The surface this binder covers combines a target strand and its adjoining loop with a helix bearing acidic and hydrophobic side chains. The target is a bacterial toxin, and the binder is a nanobody.

Target sequence: MEFEFDDAKSAANKIKHGISFDEAQAIWEDSAYLEIPAKTIDEPRNMIIGLIGNKHWSAVITYRDDRIRLISVRRSRIEEIELYESI

Starting nanobody: EVQLVESGGGLVQPGGSLTLSCAASGSIITNYFMAWYRQAPGKKRELVAGIRGHGRAQYMDSVKGRFTISRDNAKNSVYLQMNSLRAEDTAVYYCAAIVVGEDYSLTAYWGQGTLVTVSS

Co-folded model of the target and the binder:
Amino acid sequence: MEFEFDDAKSAANKIKHGISFDEAQAIWEDSAYLEIPAKTIDEPRNMIIGLIGNKHWSAVITYRDDRIRLISVRRSRIEEIELYESI
Amino acid sequence: EVQLVESGGGLVQPGGSLTLSCAASGSIITNYFMAWYRQAPGKKRELVAGIRGHGRAQYMDSVKGRFTISRDNAKNSVYLQMNSLRAEDTAVYYCAAIVVGEDYSLTAYWGQGTLVTVSS
Repeated sequence: MEFEFDDAKSAANKIKHGISFDEAQAIWEDSAYLEIPAKTIDEPRNMIIGLIGNKHWSAVITYRDDRIRLISVRRSRIEEIELYESI
Repeated sequence: EVQLVESGGGLVQPGGSLTLSCAASGSIITNYFMAWYRQAPGKKRELVAGIRGHGRAQYMDSVKGRFTISRDNAKNSVYLQMNSLRAEDTAVYYCAAIVVGEDYSLTAYWGQGTLVTVSS
């Protein structure tokens, strides 16, 4: 599994949301992570909901060939946590 | 957009079995969270079973051991095998694909539903 991202966006994400895109890759180590497609007009995107430690994170991604491109990462909203925990 | 079409509903005696099918088109559902919901007359729609993109399944307590949800990624389809059916299983069954809207809120695409009637 290979990742890519814009370094400037990763740094901004760390400031805004407390996590860099390097750190966010740990979401994919959660064997119970959810992948939920996002309605989009342009490039297809997906939301990944998963745990890093005891915290739920929600990442917006797109696929570029065999790579996962990270677009944004934030703490999960209540409804996202509820979905993750209900399954 | 994903479009979902359910099939396999019908009239069955108590103790009988049915297999519901949900064929998806418009998008590949391999990694989607897919679910079966049901709604009986006068009741709220309830989650019956869900299956993650990685095949992990969950069931409501009253159907555990009787129902099995499964995914066939090659056919872009999800199934619900229903065994040991009871009268209380009578409902319209809906296939759902859980998605995130453009505002990144959770929402779902729904099928039209398929009626299951369990009656003597």

Every structure and effect on binding here is a computational prediction, presumably a reasonable guess, but never a measurement. Each mutant is built on, and compared with, the working design, the best so far. Substitutions are always in the binder, which is numbered sequentially rather than by an antibody scheme.

Problem: In CDR3, G101 grazes target K39, and L106 rests on the target helix at E79, E80 and L83. True or false: G101D with L106Y strengthens predicted binding.

Solution: False; predicted binding weakens. The mutant has no reliable pose, and neither substitution can be blamed individually.

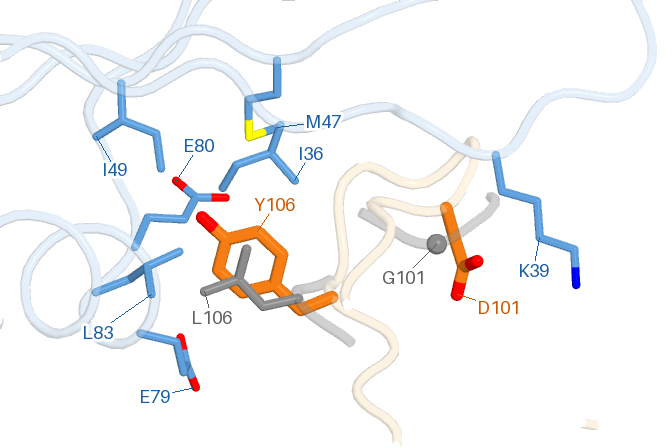
G101D and L106Y near target K39, E79, E80 and L83, with old side chains gray, new ones orange and target residues blue. Here and below, any dashes link polar atoms that lie close in one sampled model; the description keeps to bonds found in a majority of the models.

Problem: Y32 in CDR1 lies against target P37, and L106 against the helix. True or false: Y32T with L106T makes a weaker predicted binder.

Solution: True, it is modelled as weaker, and its placement is uncertain. Both threonines are smaller than what they replace, so lost packing is plausible.

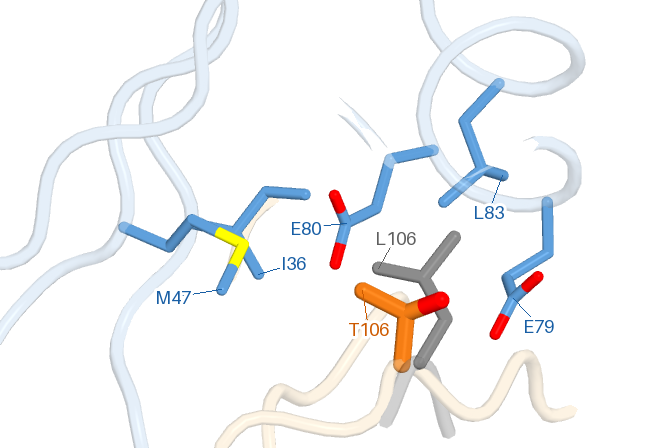
L106T near target I36, M47, E79, E80 and L83.

Problem: With L106F alone, replacing the leucine on that helix, is predicted binding tightened or loosened?

Solution: Loosened, by the look of it. No dependable pose emerges, but since phenylalanine is also hydrophobic, leucine's shape probably matters.

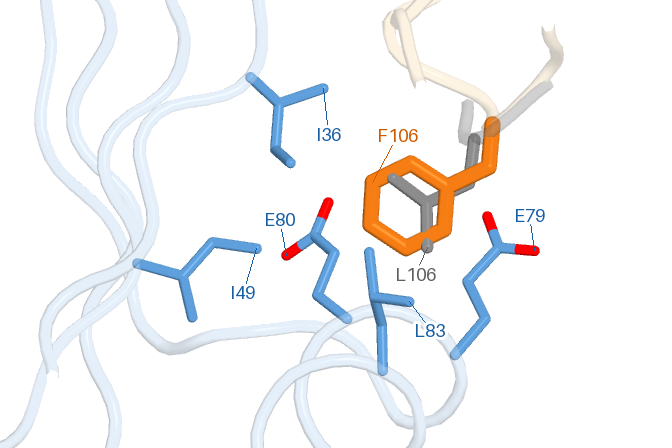
L106F near target I36, I49, E79, E80 and L83.

Problem: L106 touches two target glutamates, E79 and E80. Will L106K let the binder engage more strongly in the model?

Solution: No, less strongly, and with no clear predicted pose. The site may need leucine's nonpolar packing more than a complementary charge.

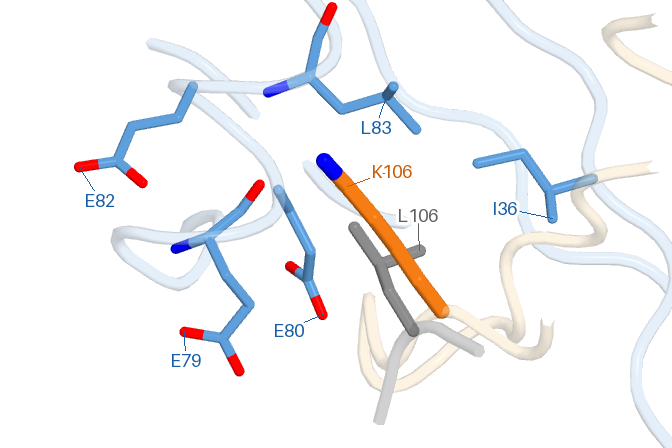
L106K, overlaid on the earlier design's pose, near target E79, E80, E82 and L83.

Problem: Q58 in CDR2 touches target I87 and hydrogen-bonds to its backbone, while L106 meets the helix. True or false: with Q58W and L106K, predicted binding falls below the working design's.

Solution: True, it is expected to bind less well. The pose is unresolved, and tryptophan evidently fails to rescue L106K.

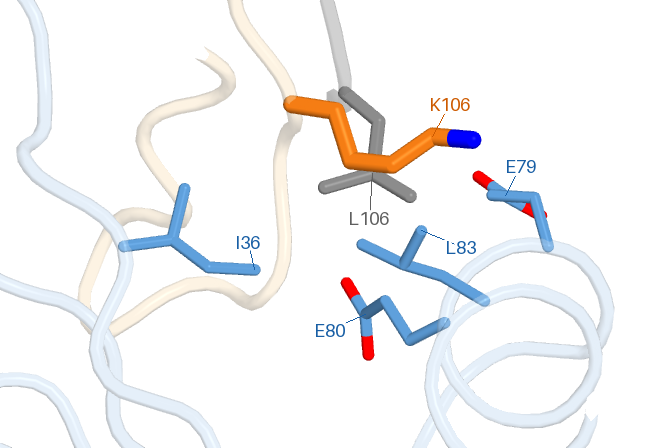
L106K, overlaid on the earlier design's pose, near target I36, E79, E80 and L83.

Problem: In CDR3, E102 leans on target K39, while A108 has no lasting target contact. What's the predicted verdict on E102F with A108T?

Solution: Favorable: stronger predicted binding, so both enter the working design. F102 covers target K39 and T40, T108 still lacks a steady partner, and binder F33 leaves target L83. Broader packing on the loop may explain the gain, though neither substitution is tested alone.

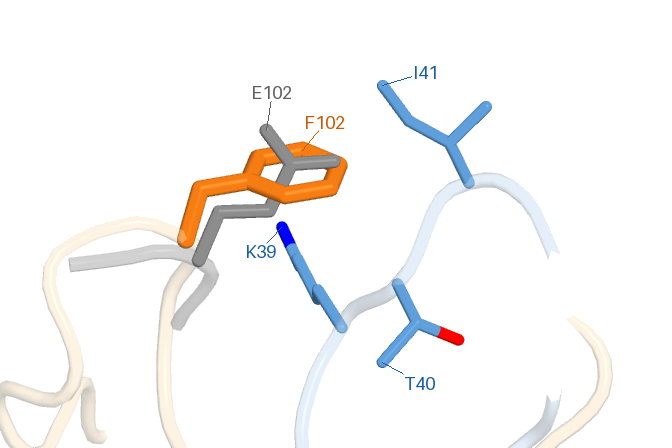
E102F beside target K39, T40 and I41.

Problem: F102 covers target K39 and T40, and S105 in CDR3 brushes target R77 and E79. True or false: F102I with S105D improves computed binding.

Solution: False; computed binding gets weaker. I102 touches target I41 instead, and D105 forms a salt bridge with target R77 but sits near the negative E79. Repulsion, loss of the ring, or both could be responsible.

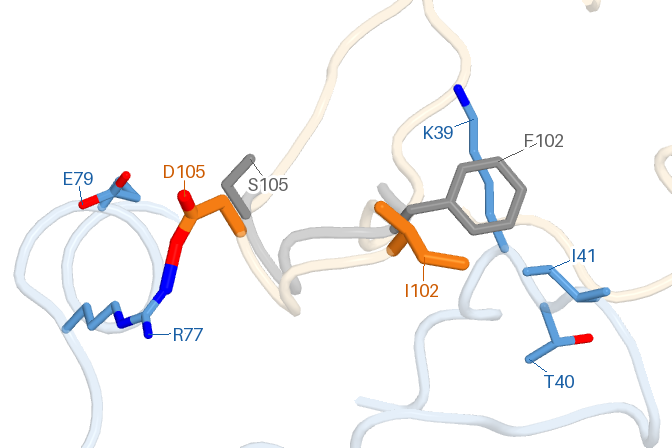
F102I and S105D with target K39, T40, I41, R77 and E79.

Problem: S105 only skims target R77 and E79. True or false: S105R makes a weaker predicted binder.

Solution: False, it is modelled as stronger, and S105R joins the working design. R105 lies against target R77 despite their shared charge. Added packing may outweigh the repulsion, perhaps helped by the nearby target E79.

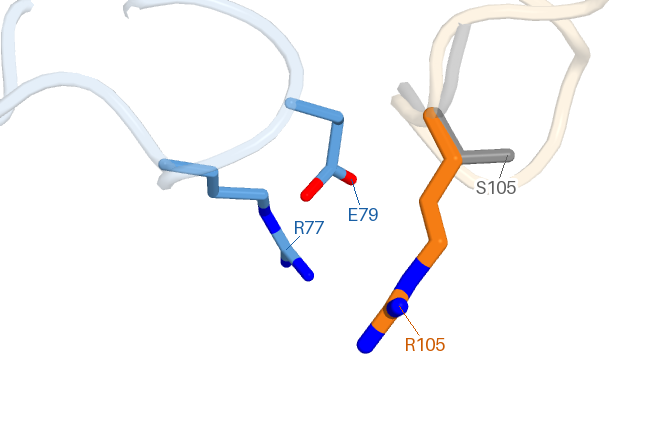
S105R beside target R77 and E79.

Problem: R52 in CDR2 touches target L34 and hydrogen-bonds to the backbone of target Y33. V100 in CDR3 nestles against target I36, A38 and M47, with backbone hydrogen bonds to P37 and K39. With R52K and V100W, does modelled binding tighten or loosen?

Solution: Seemingly neither, so neither is kept. K52 reproduces arginine's contacts. W100 retains the backbone bonds and target A38 and M47, while binder F33 takes over target I36. Preserving most contacts may explain the tie.

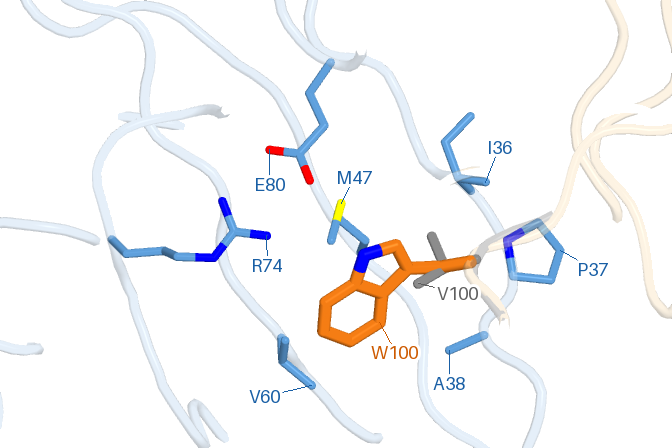
V100W among target I36, P37, A38 and M47.

Problem: V100 sits against target I36, A38 and M47. Will V100M alone give stronger predicted engagement?

Solution: No, the prediction is weaker. M100 keeps the backbone bonds and trades target I36 for V60, while binder F33 picks up I36. These contacts do not explain the loss, nor does size alone, since the tryptophan mutant holds level.

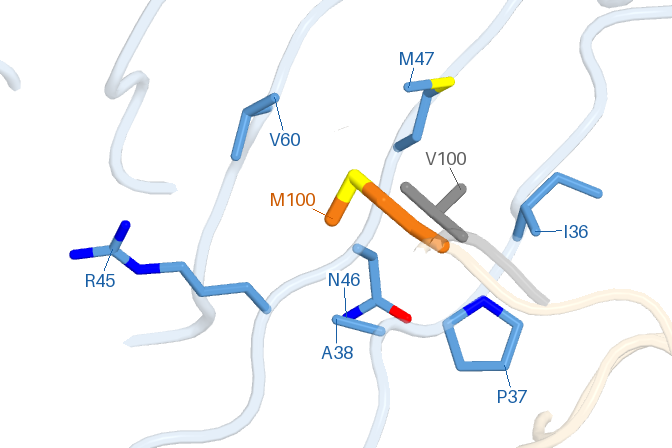
V100M among target I36, A38, M47 and V60.

Problem: G101 makes only glancing contact with target K39. True or false: with G101W, predicted binding falls short of the working design's.

Solution: True, it is predicted to bind far less well, with no trustworthy pose. The CDR3 loop may need glycine's small size or backbone freedom here.

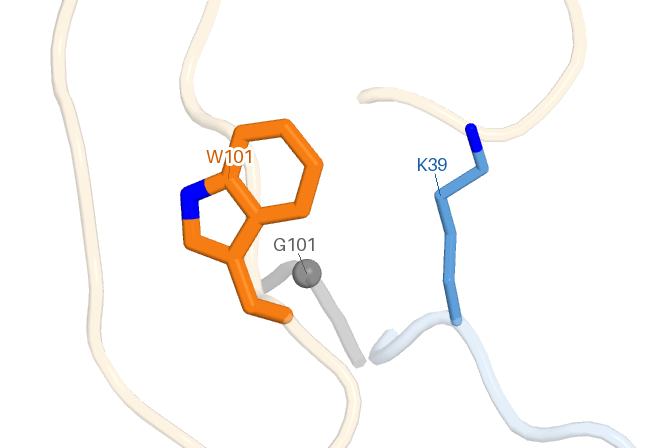
G101W beside target K39.

Problem: V100 meets target I36, A38 and M47, and F102 now spans target K39, T40 and I41. What's the computed verdict on V100I with F102V?

Solution: Unfavorable: weaker computed binding. I100 keeps valine's contacts, but V102 reaches only target K39. Binder R52 and Y109 also lose hydrogen bonds to the target. Reduced loop coverage is a plausible cause, though the substitutions are not separated.

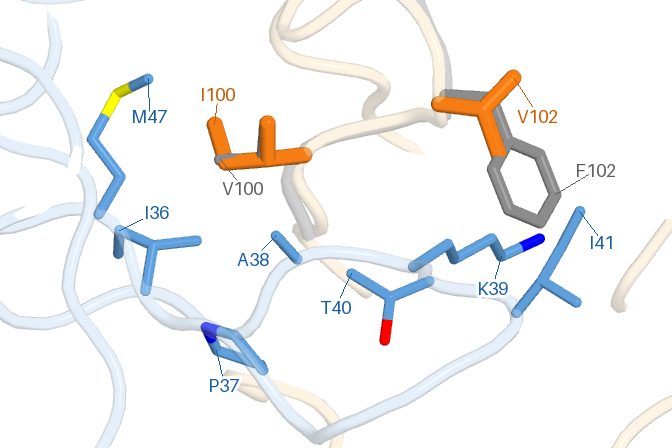
V100I and F102V with target I36, A38, K39, T40, I41 and M47.

Problem: R105 lies along target R77. True or false: R105H strengthens predicted binding.

Solution: False; predicted binding is essentially unchanged, and arginine stays. H105 still touches target R77 and hydrogen-bonds to both it and E79, apparently a comparable arrangement.

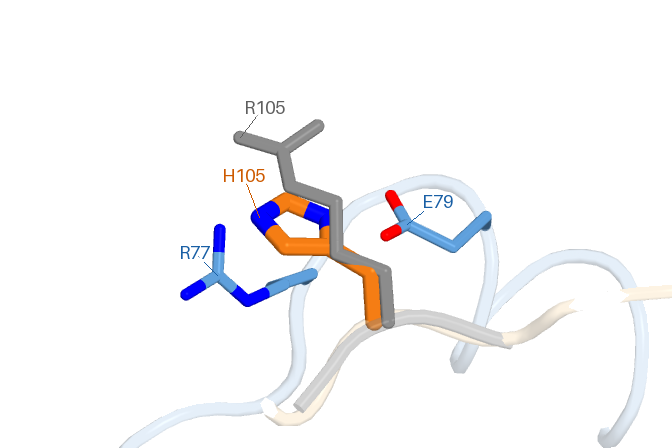
R105H beside target R77 and E79.

Problem: Q58 rests on target I87. True or false: Q58M makes a weaker binder in the model.

Solution: False; modelled binding barely shifts, and glutamine stays. M58 touches target L34 as well as I87, but the extra contact seems to add little.

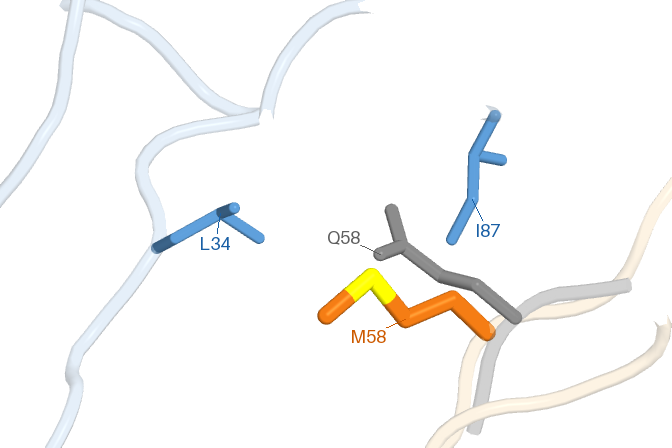
Q58M beside target L34 and I87.

Problem: N31 in CDR1 scarcely reaches target P37. With N31R, is predicted binding tightened or loosened?

Solution: Seemingly neither, so asparagine stays. R31 gains a salt bridge with target E35 and a hydrogen bond to target N46. The cost of shedding water and ordering a long side chain may cancel the benefit.

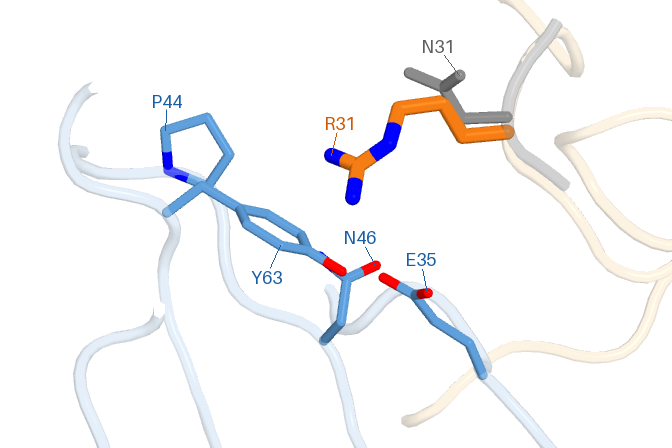
N31R near target E35, P44, N46 and Y63.

Problem: R105 contacts the likewise positive target R77. Is R105E expected to engage the target more strongly?

Solution: No, it is expected to engage less strongly. E105 forms a salt bridge with target R77 but approaches target E79. As in the aspartate mutant, repulsion from that glutamate may outweigh the attraction.

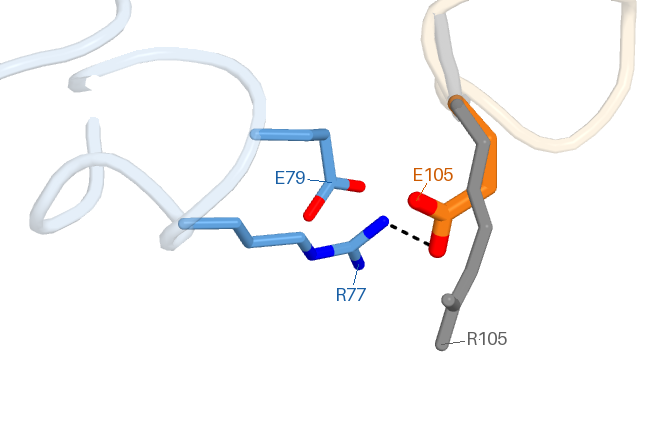
R105E beside target R77 and E79.

Problem: R52 touches target L34 and bonds to the backbone of target Y33, while Y104 in CDR3 presses on target V60. What's the predicted verdict on R52D with Y104G?

Solution: Favorable: far stronger predicted binding, and both enter the working design. The backbone of G104 hydrogen-bonds to target R77, while D52 sits near the like-charged target E35. Binder F33 moves from target I87 to L34 and I36, and binder H54 gains a hydrogen bond to target Y63. Removing large side chains may let the loops settle better, but the contacts hardly explain so large a gain, and neither substitution can take sole credit.

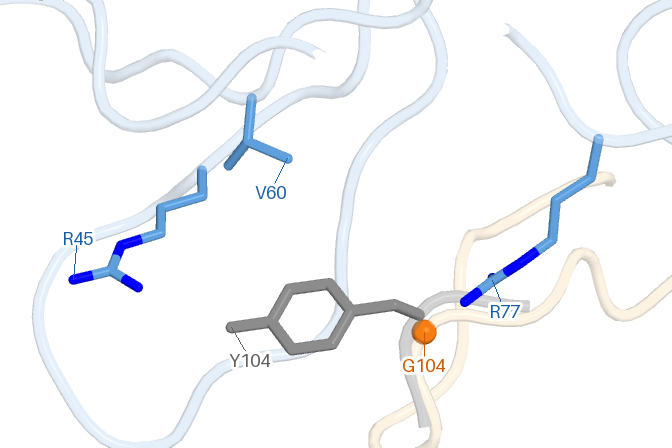
Y104G near target R45, V60 and R77.

This working design ranks best overall, with far stronger predicted binding than the start. It carries R52D, E102F, Y104G, S105R and A108T.

Final sequence: EVQLVESGGGLVQPGGSLTLSCAASGSIITNYFMAWYRQAPGKKRELVAGIDGHGRAQYMDSVKGRFTISRDNAKNSVYLQMNSLRAEDTAVYYCAAIVVGFDGRLTTYWGQGTLVTVSS

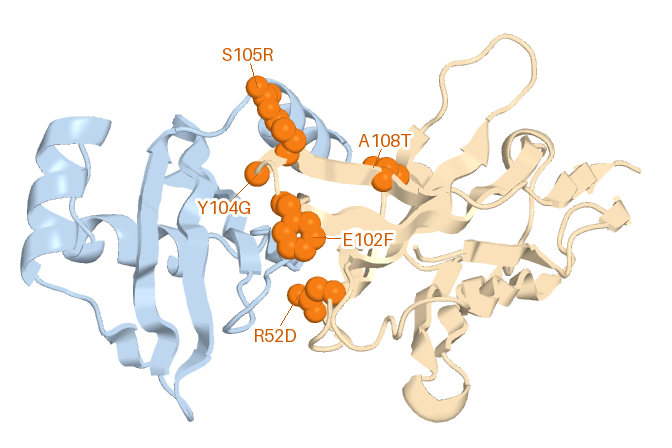
The final complex, with the target pale blue, the binder pale orange and side chains that differ from the start as orange spheres.

The predictions favor a binder whose CDR3 bridges the target's loop and helix. Binder V100 pairs its backbone with target P37 and K39 while packing against I36, A38 and M47, and no replacement tried improves on it. Binder L106 supplies branched, nonpolar packing on target E79, E80 and L83; every mutant with an aromatic, threonine or lysine there falls behind. Between them, the predictions favor glycine at 101 and arginine or histidine at 105, facing target R77 and E79. Phenylalanine at 102, aspartate at 52 and glycine at 104 are also favored, though only on evidence from paired substitutions.

Around this core, binder Y32 and F33 lay aromatic rings on the target strand, while binder H54, R56 and Q58 supply hydrogen bonds. The extra contacts tried at binder positions 31 and 58 bring no predicted gain. The predictions argue against bulk at 101, an acid at 105 and replacing leucine at 106, and against judging a salt bridge without looking at the neighboring charges.